Side-chain changes in a minibinder against the toxin RelE

The target was the bacterial addiction module toxin RelE, with this sequence: MKVIITDEAKVNFNKLDGSVKKQIIKALEKLETLKDPRDSGKALVANLNGLWRYRVGDYRLICLLKDDELIILLLNIVKRDEAYLDKNVKLLLKLKEKAEKSS

The starting design was a helical minibinder of 90 residues: QLSPEEFLIAAGNAIQDIAKQQGIDPADDAVDMLIAALAAQHQGQAPPELSPEEQKKANRILSQVKKEAEKEGGDINEFFKRQYERRQAQ

Predicted starting complex, target first:
């Protein structure tokens, strides 16, 4: 499947240190080589149902998996211990709703 | 009484804090999986499957959450609601 990075995820990616950027790029490239992207990472549940998360160092990649389009949509990149801050939860819910309306 | 969004914020922050107190890395997958399980149950959904190691850590954290809730005279849902309200008041 091919990784597509949303504009919102690009903003957060561009703020990251260069070594973290390299780690994330390598992880995304590896993710594109998997026969099933669900062989790594974990499903999100509850009000975030339908999303997947992948761990890269101290960061979490939040993805929507569009099997019929063969697309892995990277919605956001958050620090793992900041994932449940008000702003990050609200943003992720907004991005999920936007991505679901677009399909 | 919390919305799904409010519950995720409240449970997520409280569980990470309690994990830290228990000597468990708040970024540990077990912490994430426990938060996901609680959020799923709050919405009447099936919780995710945890590995045996994740379940062991999650049980330690959950036991402490229940203990803290009992000190306040309520259940864990009321505990998370109070934690949310305290965070909003700051």
């Amino acid at each position: 499947m091919k990784v597509i990075i949303t504009d919102e995820a690009k903003v957060n990616f561009n703020k990251l240190d260069g070594s973290v950027k390299k780690q994330i790029i390598k992880a995304l490239e590896k993710l594109e080589t998997l026969k099933d992207p669900r062989d790594s990472g974990k499903a999100l549940v509850a009000n975030l149902n339908g999303l997947w998360r992948y761990r890269v160092g101290d960061y979490r990649l939040i993805c929507l998996l569009k099997d019929d389009e063969l697309i892995i949509l990277l919605l956001n990149i958050v620090k793992r211990d900041e994932a449940y801050l008000d702003k990050n939860v609200k943003l992720l819910l907004k991005l999920k709703e936007k991505a679901e309306k677009s399909s | 009484q919390l919305s799904p969004e409010e519950f995720l914020i409240a449970a997520g922050n409280a569980i990470q804090d309690i994990a830290k107190q228990q000597g468990i890395d708040p970024a540990d997958d077990a912490v994430d999986m426990l938060i996901a399980a609680l959020a799923a149950q709050h919405q009447g959904q099936a919780p995710p499957e945890l590995s045996p190691e994740e379940q062991k850590k999650a049980n330690r954290i959950l036991s402490q959450v229940k203990k803290e809730a009992e000190k306040e005279g309520g259940d864990i849902n009321e505990f998370f609601k109070r934690q949310y309200e305290r965070r909003q008041a700051q």

The site on RelE combined a basic patch (Lys42, Arg53, Arg55, Arg60 and Arg80) with more hydrophobic surface around Val45, Leu48, Tyr84 and Val89. The binder met it mainly through its first two helices and the loop between them. Every complex described here was a computed model, and every outcome a prediction rather than a measurement. Each candidate was made by changing the best binder so far, called the reference, and was compared with it.

1. Gln16, which lay in the first helix against the target's Tyr84, was changed to Asp. The candidate was predicted to bind better and became the reference. Asp16 formed a salt bridge with the target's Arg80, which also gained contacts with the binder's Asp32 and the backbone of Pro26. A negative charge probably suited this edge of the basic patch better than a neutral amide.

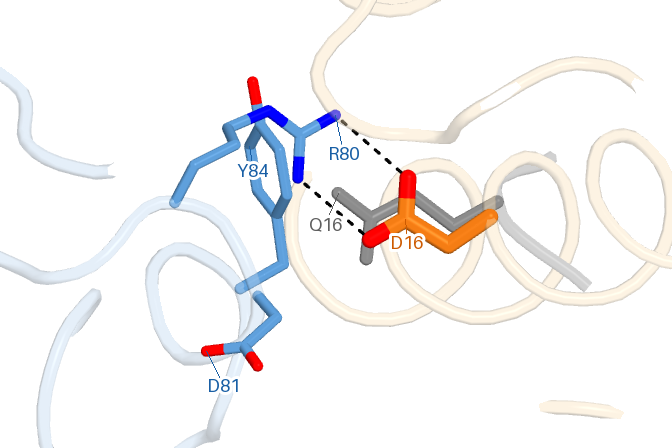
Gln16 to Asp, with the old side chain in gray, the new one in orange and the target's Arg80, Asp81 and Tyr84 in blue. Dashes in these pictures mark polar contacts in a single prediction; a bond that most other predictions lack is treated as absent in the text.

2. Ala27 to Asn in the loop was paired with Gln43 to Ala in the second helix. Ala27 had hydrogen-bonded through its backbone to the target's Arg60, while Gln43 had touched the target's Ala46. This candidate was predicted to bind far better, and both changes passed into the reference. Asn27 hydrogen-bonded to the target's Arg55, Asp58, Arg60 and Gly57 backbone, and Ala43 still touched Ala46. The new polar network was a plausible cause, though this comparison could not separate the changes.

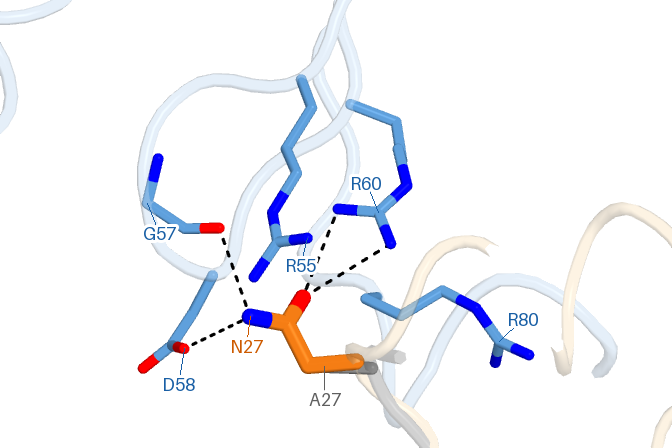
Ala27 to Asn beside the target's Arg55, Gly57, Asp58 and Arg60.

3. Ala14 to Thr and Asp16 to Glu both altered the first helix. Ala14 had no lasting contact with RelE, whereas Asp16 had paired with its Arg80. Together they were predicted to be very damaging, and no reliable complex emerged. The longer Glu may have misplaced the charge, or the branched Thr may have strained the helix.

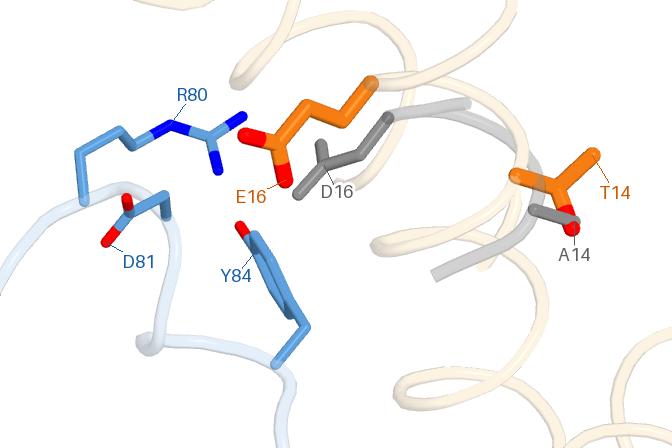
Asp16 to Glu and Ala14 to Thr, with the target's Arg80, Asp81 and Tyr84.

4. Ile35, resting against the target's Tyr84 from the second helix, was changed to Val. This was expected to hurt binding. Val35 still reached Tyr84, but being a carbon smaller, it probably covered the ring less fully.

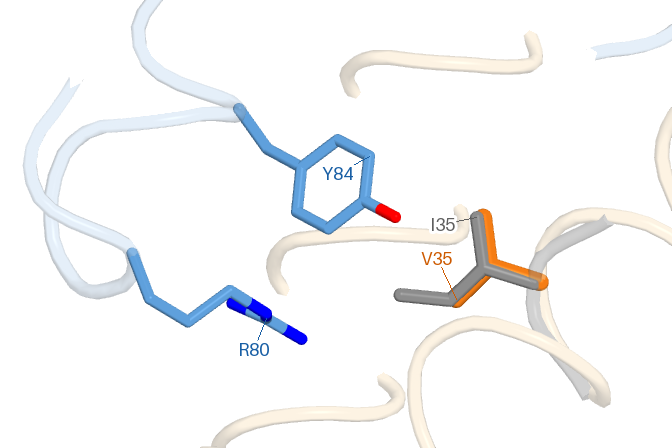
Ile35 to Val near the target's Arg80 and Tyr84.

5. Gln21, a first-helix residue without a consistent partner on RelE, was changed to Glu. The change was predicted to be tolerated, with binding about the same, and the reference was kept. Glu21 found no partner either, so its charge presumably lay too far from the basic patch to matter.

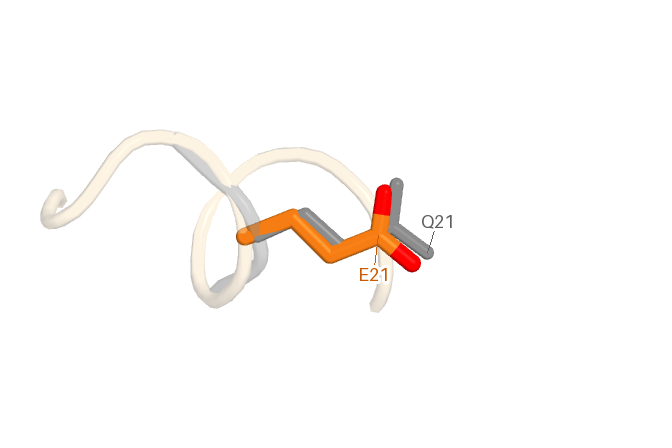
Gln21 to Glu, with no target residue near enough to be drawn.

6. Leu8 to Gln came with Asn13 to Arg, both in the first helix. Leu8 had touched the target's Leu48 and Tyr84, and Asn13 had lain against that tyrosine and hydrogen-bonded to its backbone. The candidate was predicted to bind far worse and could not be placed on RelE with confidence. A polar amide on hydrophobic surface, a long positive side chain near a basic site, or both could have been responsible.

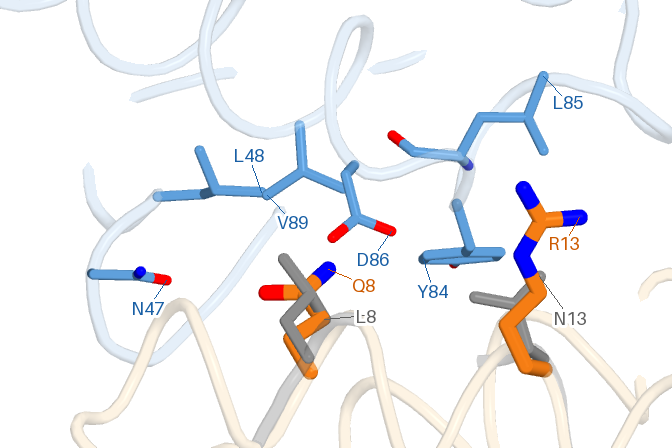
Leu8 to Gln and Asn13 to Arg, overlaid on the reference's pose near the target's Leu48, Tyr84 and Val89.

7. Asn27, the loop residue bonded to the target's Arg55, Gly57, Asp58 and Arg60, was returned to Ala. The candidate was predicted to bind worse. At this position only the backbone bond to Arg60 survived. Because the change came alone, it supported a contribution from Asn27 to the second candidate's gain, probably through its hydrogen bonds.

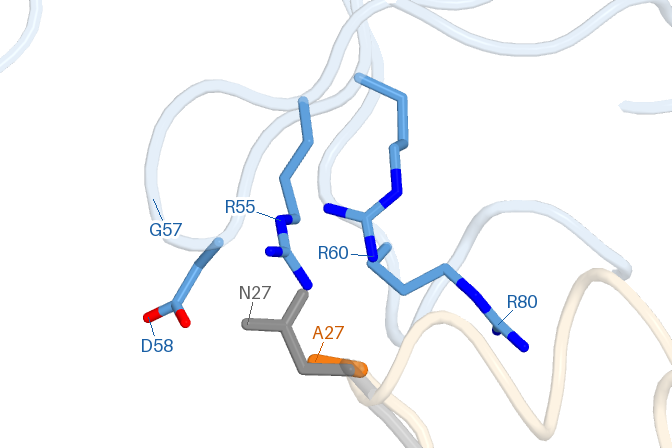
Asn27 to Ala beside the target's Arg55, Gly57, Asp58 and Arg60.

8. Leu8 to Phe and Asn27 to Tyr replaced the contact with the target's Leu48 and Tyr84 and the center of the loop's polar network. The pair was expected to hurt greatly. Phe8 kept its partners and added the target's Val89. Tyr27 kept its backbone bonds and reached the target's Arg80 and Asp81, but lacked Asn's side-chain bonds to Gly57, Asp58 and Arg60. The added bulk apparently did not make up for those bonds, though Phe8 may also have fitted poorly.

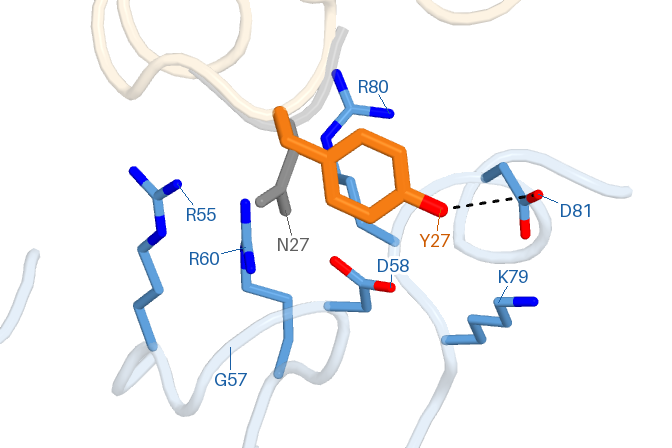
Asn27 to Tyr among the target's Asp58, Arg60, Arg80 and Asp81.

9. Ile9 to Thr was combined with Ile35 to Tyr. From the first helix, Ile9 had touched the target's Asp86 and Val89, while Ile35 had met its Tyr84. The combination was predicted to be severely damaging, and the binding arrangement was uncertain. Thr may have offered too little hydrophobic surface, or Tyr may have crowded the target's ring.

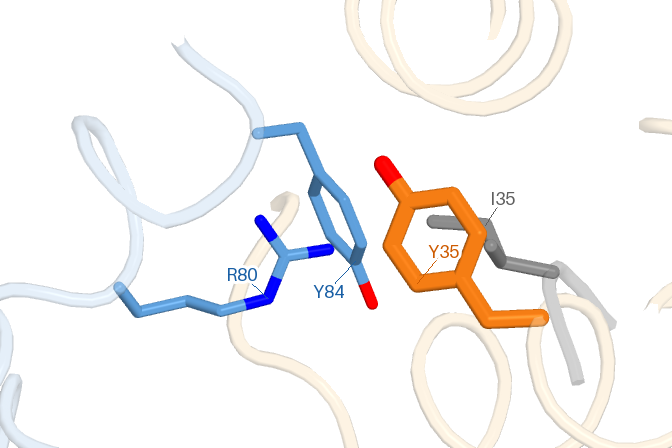
Ile35 to Tyr, overlaid on the reference's pose beside the target's Arg80 and Tyr84.

10. Asp16 to Asn accompanied Asp29 to Ala in the second helix. Asp16 had formed a salt bridge with the target's Arg80, and Asp29 with its Arg53 and Arg55. The candidate was predicted to bind much worse, with no dependable model of its contacts. Losing negative charge opposite the arginines was the likely cause, although each change's share was unknown.

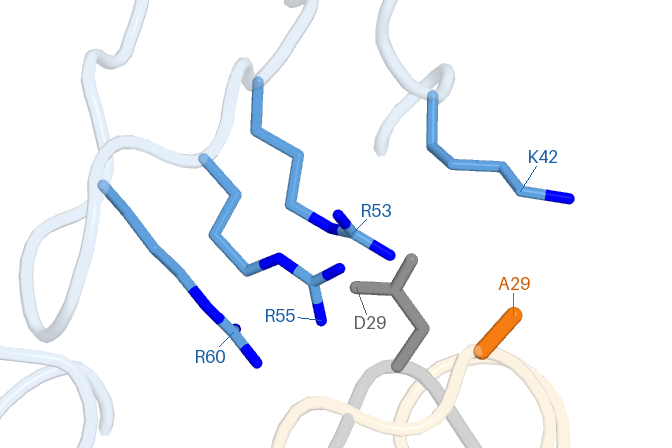
Asp29 to Ala facing the target's Lys42, Arg53, Arg55 and Arg60.

11. Ile35 to Ala and Ala36 to Gln changed neighbors in the second helix. Ile35 had leaned on the target's Tyr84, and Ala36 had just grazed its Val45. These changes were expected to hurt considerably. Gln36 met the target's Leu44 and Val45 and hydrogen-bonded to the latter's backbone, but Ala35 scarcely reached Tyr84. As with Val35, reduced packing on the tyrosine was a plausible cost, though Gln36 could have contributed.

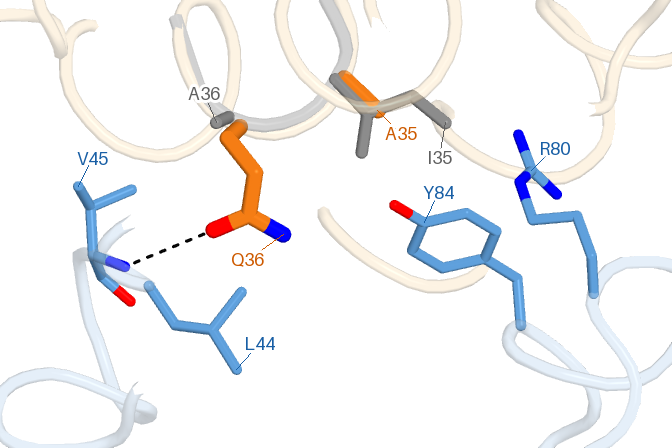
Ala36 to Gln and Ile35 to Ala, with the target's Leu44, Val45 and Tyr84.

12. Asp29 to Glu was joined by Ala40 to Met, also in the second helix. Asp29 had paired with the target's Arg53 and Arg55, and Ala40 had touched its Val45. The candidate was predicted to bind far worse. Both positions kept their partners, and Glu29 even added the target's Lys42, so local contacts did not explain the result. Elsewhere, the binder's Leu8, Asn27 and Ala43 lost contacts with the target's Leu48, Gly57 and Ala46, respectively, suggesting that the longer side chains had shifted the binder.

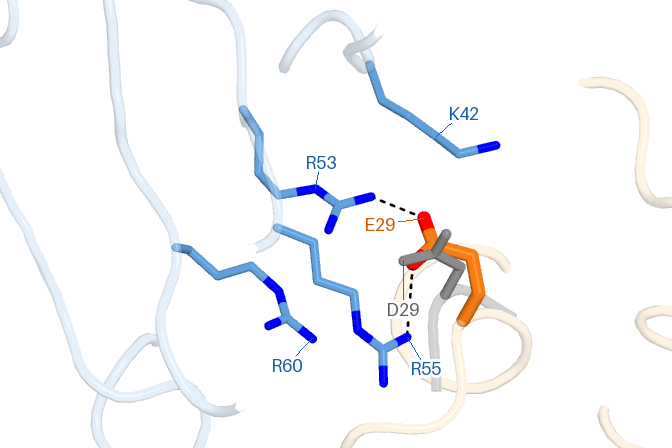
Asp29 to Glu facing the target's Lys42, Arg53, Arg55 and Arg60.

13. Asp29, the partner of the target's Arg53 and Arg55, was changed to Ser. This alone was predicted to be highly damaging. Ser29 made no salt bridges and only brushed Arg55. A short, neutral hydroxyl apparently could not replace the carboxylate.

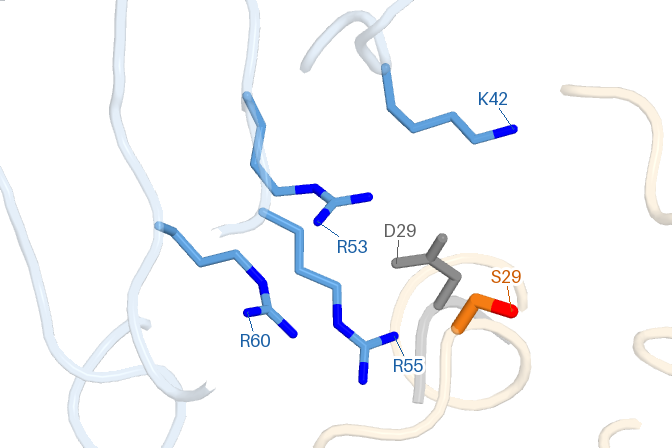
Asp29 to Ser near the target's Arg53 and Arg55.

14. Leu8, which had nestled against the target's Leu48 and Tyr84, was changed to Ala. The candidate was predicted to bind much worse and yielded no trustworthy complex. A methyl group was probably too small to fill the hydrophobic space that Leu had occupied.

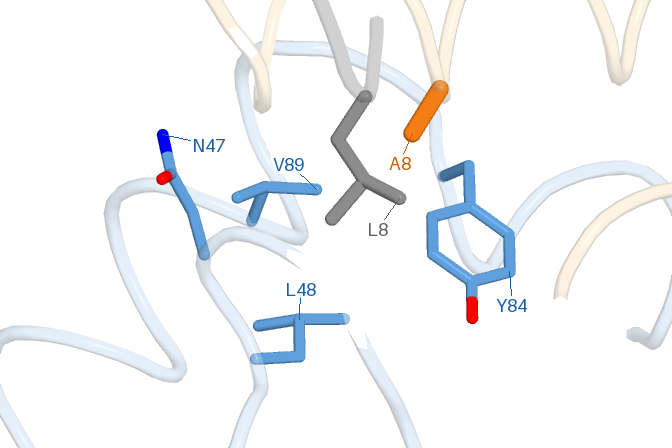
Leu8 to Ala beside the target's Leu48, Tyr84 and Val89.

15. Asp16 to Gln and Asn27 to Ala restored two starting residues. Asp16 had paired with the target's Arg80, and Asn27 had bonded along its Arg55 to Arg60 segment. The reversal was expected to hurt greatly. Gln16 touched the target's Asp81, Ala27 turned to its Arg80, and the binder's Asp29 lost its bridge to the target's Arg53. The setback exceeded that of Asn27 to Ala alone, again pointing to the value of Asp16.

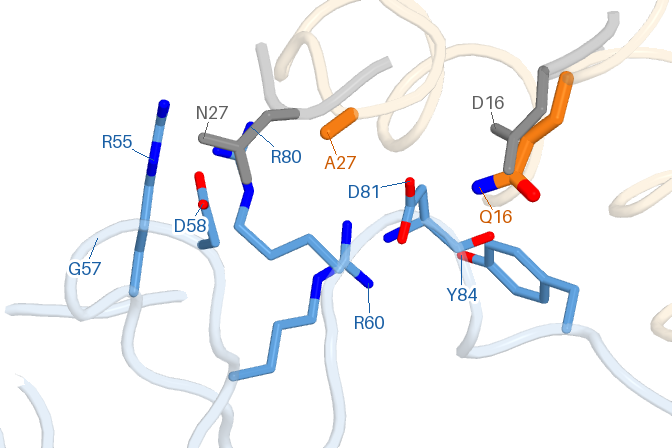
Asn27 to Ala and Asp16 to Gln, with the target's Arg55, Arg60, Arg80 and Asp81.

16. Ile35 to Phe was paired with Glu54 to Arg in the third helix. Ile35 had touched the target's Tyr84, and Glu54 had formed a salt bridge with its Lys42. The candidate was predicted to bind far worse, and its position on RelE was unresolved. Phe may have been too bulky, and Arg may have repelled the lysine, but neither was tested alone.

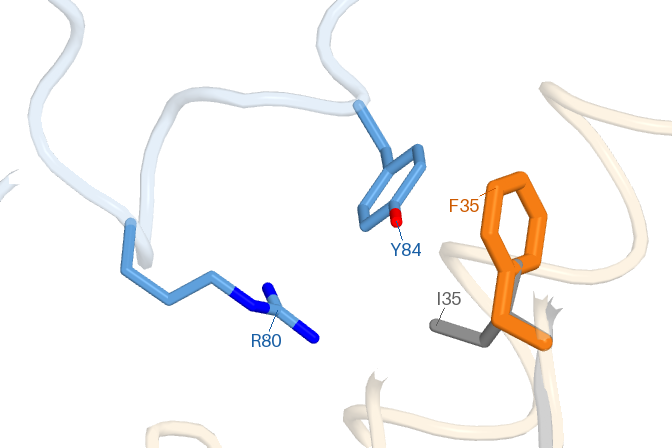
Ile35 to Phe, overlaid on the reference's pose near the target's Arg80 and Tyr84.

The best design overall was the second candidate, carrying Gln16 to Asp, Ala27 to Asn and Gln43 to Ala. It was predicted to bind far better than the start, with a confidently modeled interface. Its sequence was: QLSPEEFLIAAGNAIDDIAKQQGIDPNDDAVDMLIAALAAQHAGQAPPELSPEEQKKANRILSQVKKEAEKEGGDINEFFKRQYERRQAQ

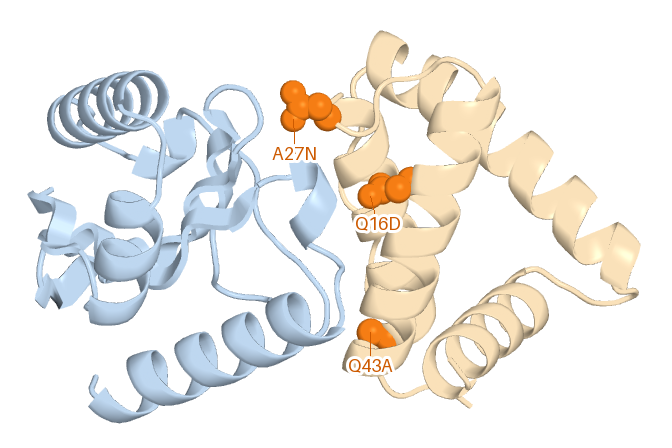
The final complex, with RelE in pale blue, the binder in pale orange and the side chains that differ from the start as orange spheres.

Against this target, the predictions favored short acidic side chains facing the arginines. The binder's Asp16 paired with the target's Arg80, Asp29 with its Arg53 and Arg55, and Asp32, which was never varied, with its Arg53, Arg60 and Arg80. At loop position 27 they favored Asn, whose compact amide can both donate and accept hydrogen bonds. Around the target's Leu48 and Tyr84 they favored medium-sized aliphatic side chains, the binder's Leu8 and Ile35. The binder's Ile9, Asn13 and Glu54 also lay in the interface but were changed only alongside other residues, so their individual worth remained uncertain, as did that of Ala43.

The predictions argued against shrinking Leu8 or Ile35, neutralizing Asp16 or Asp29, and removing the amide of Asn27. Longer acids at 16 and 29 and aromatic rings at 8, 27 and 35 also fared poorly, though only in paired changes. Side chains that matched the site in size and charge were favored over those that merely touched more of it.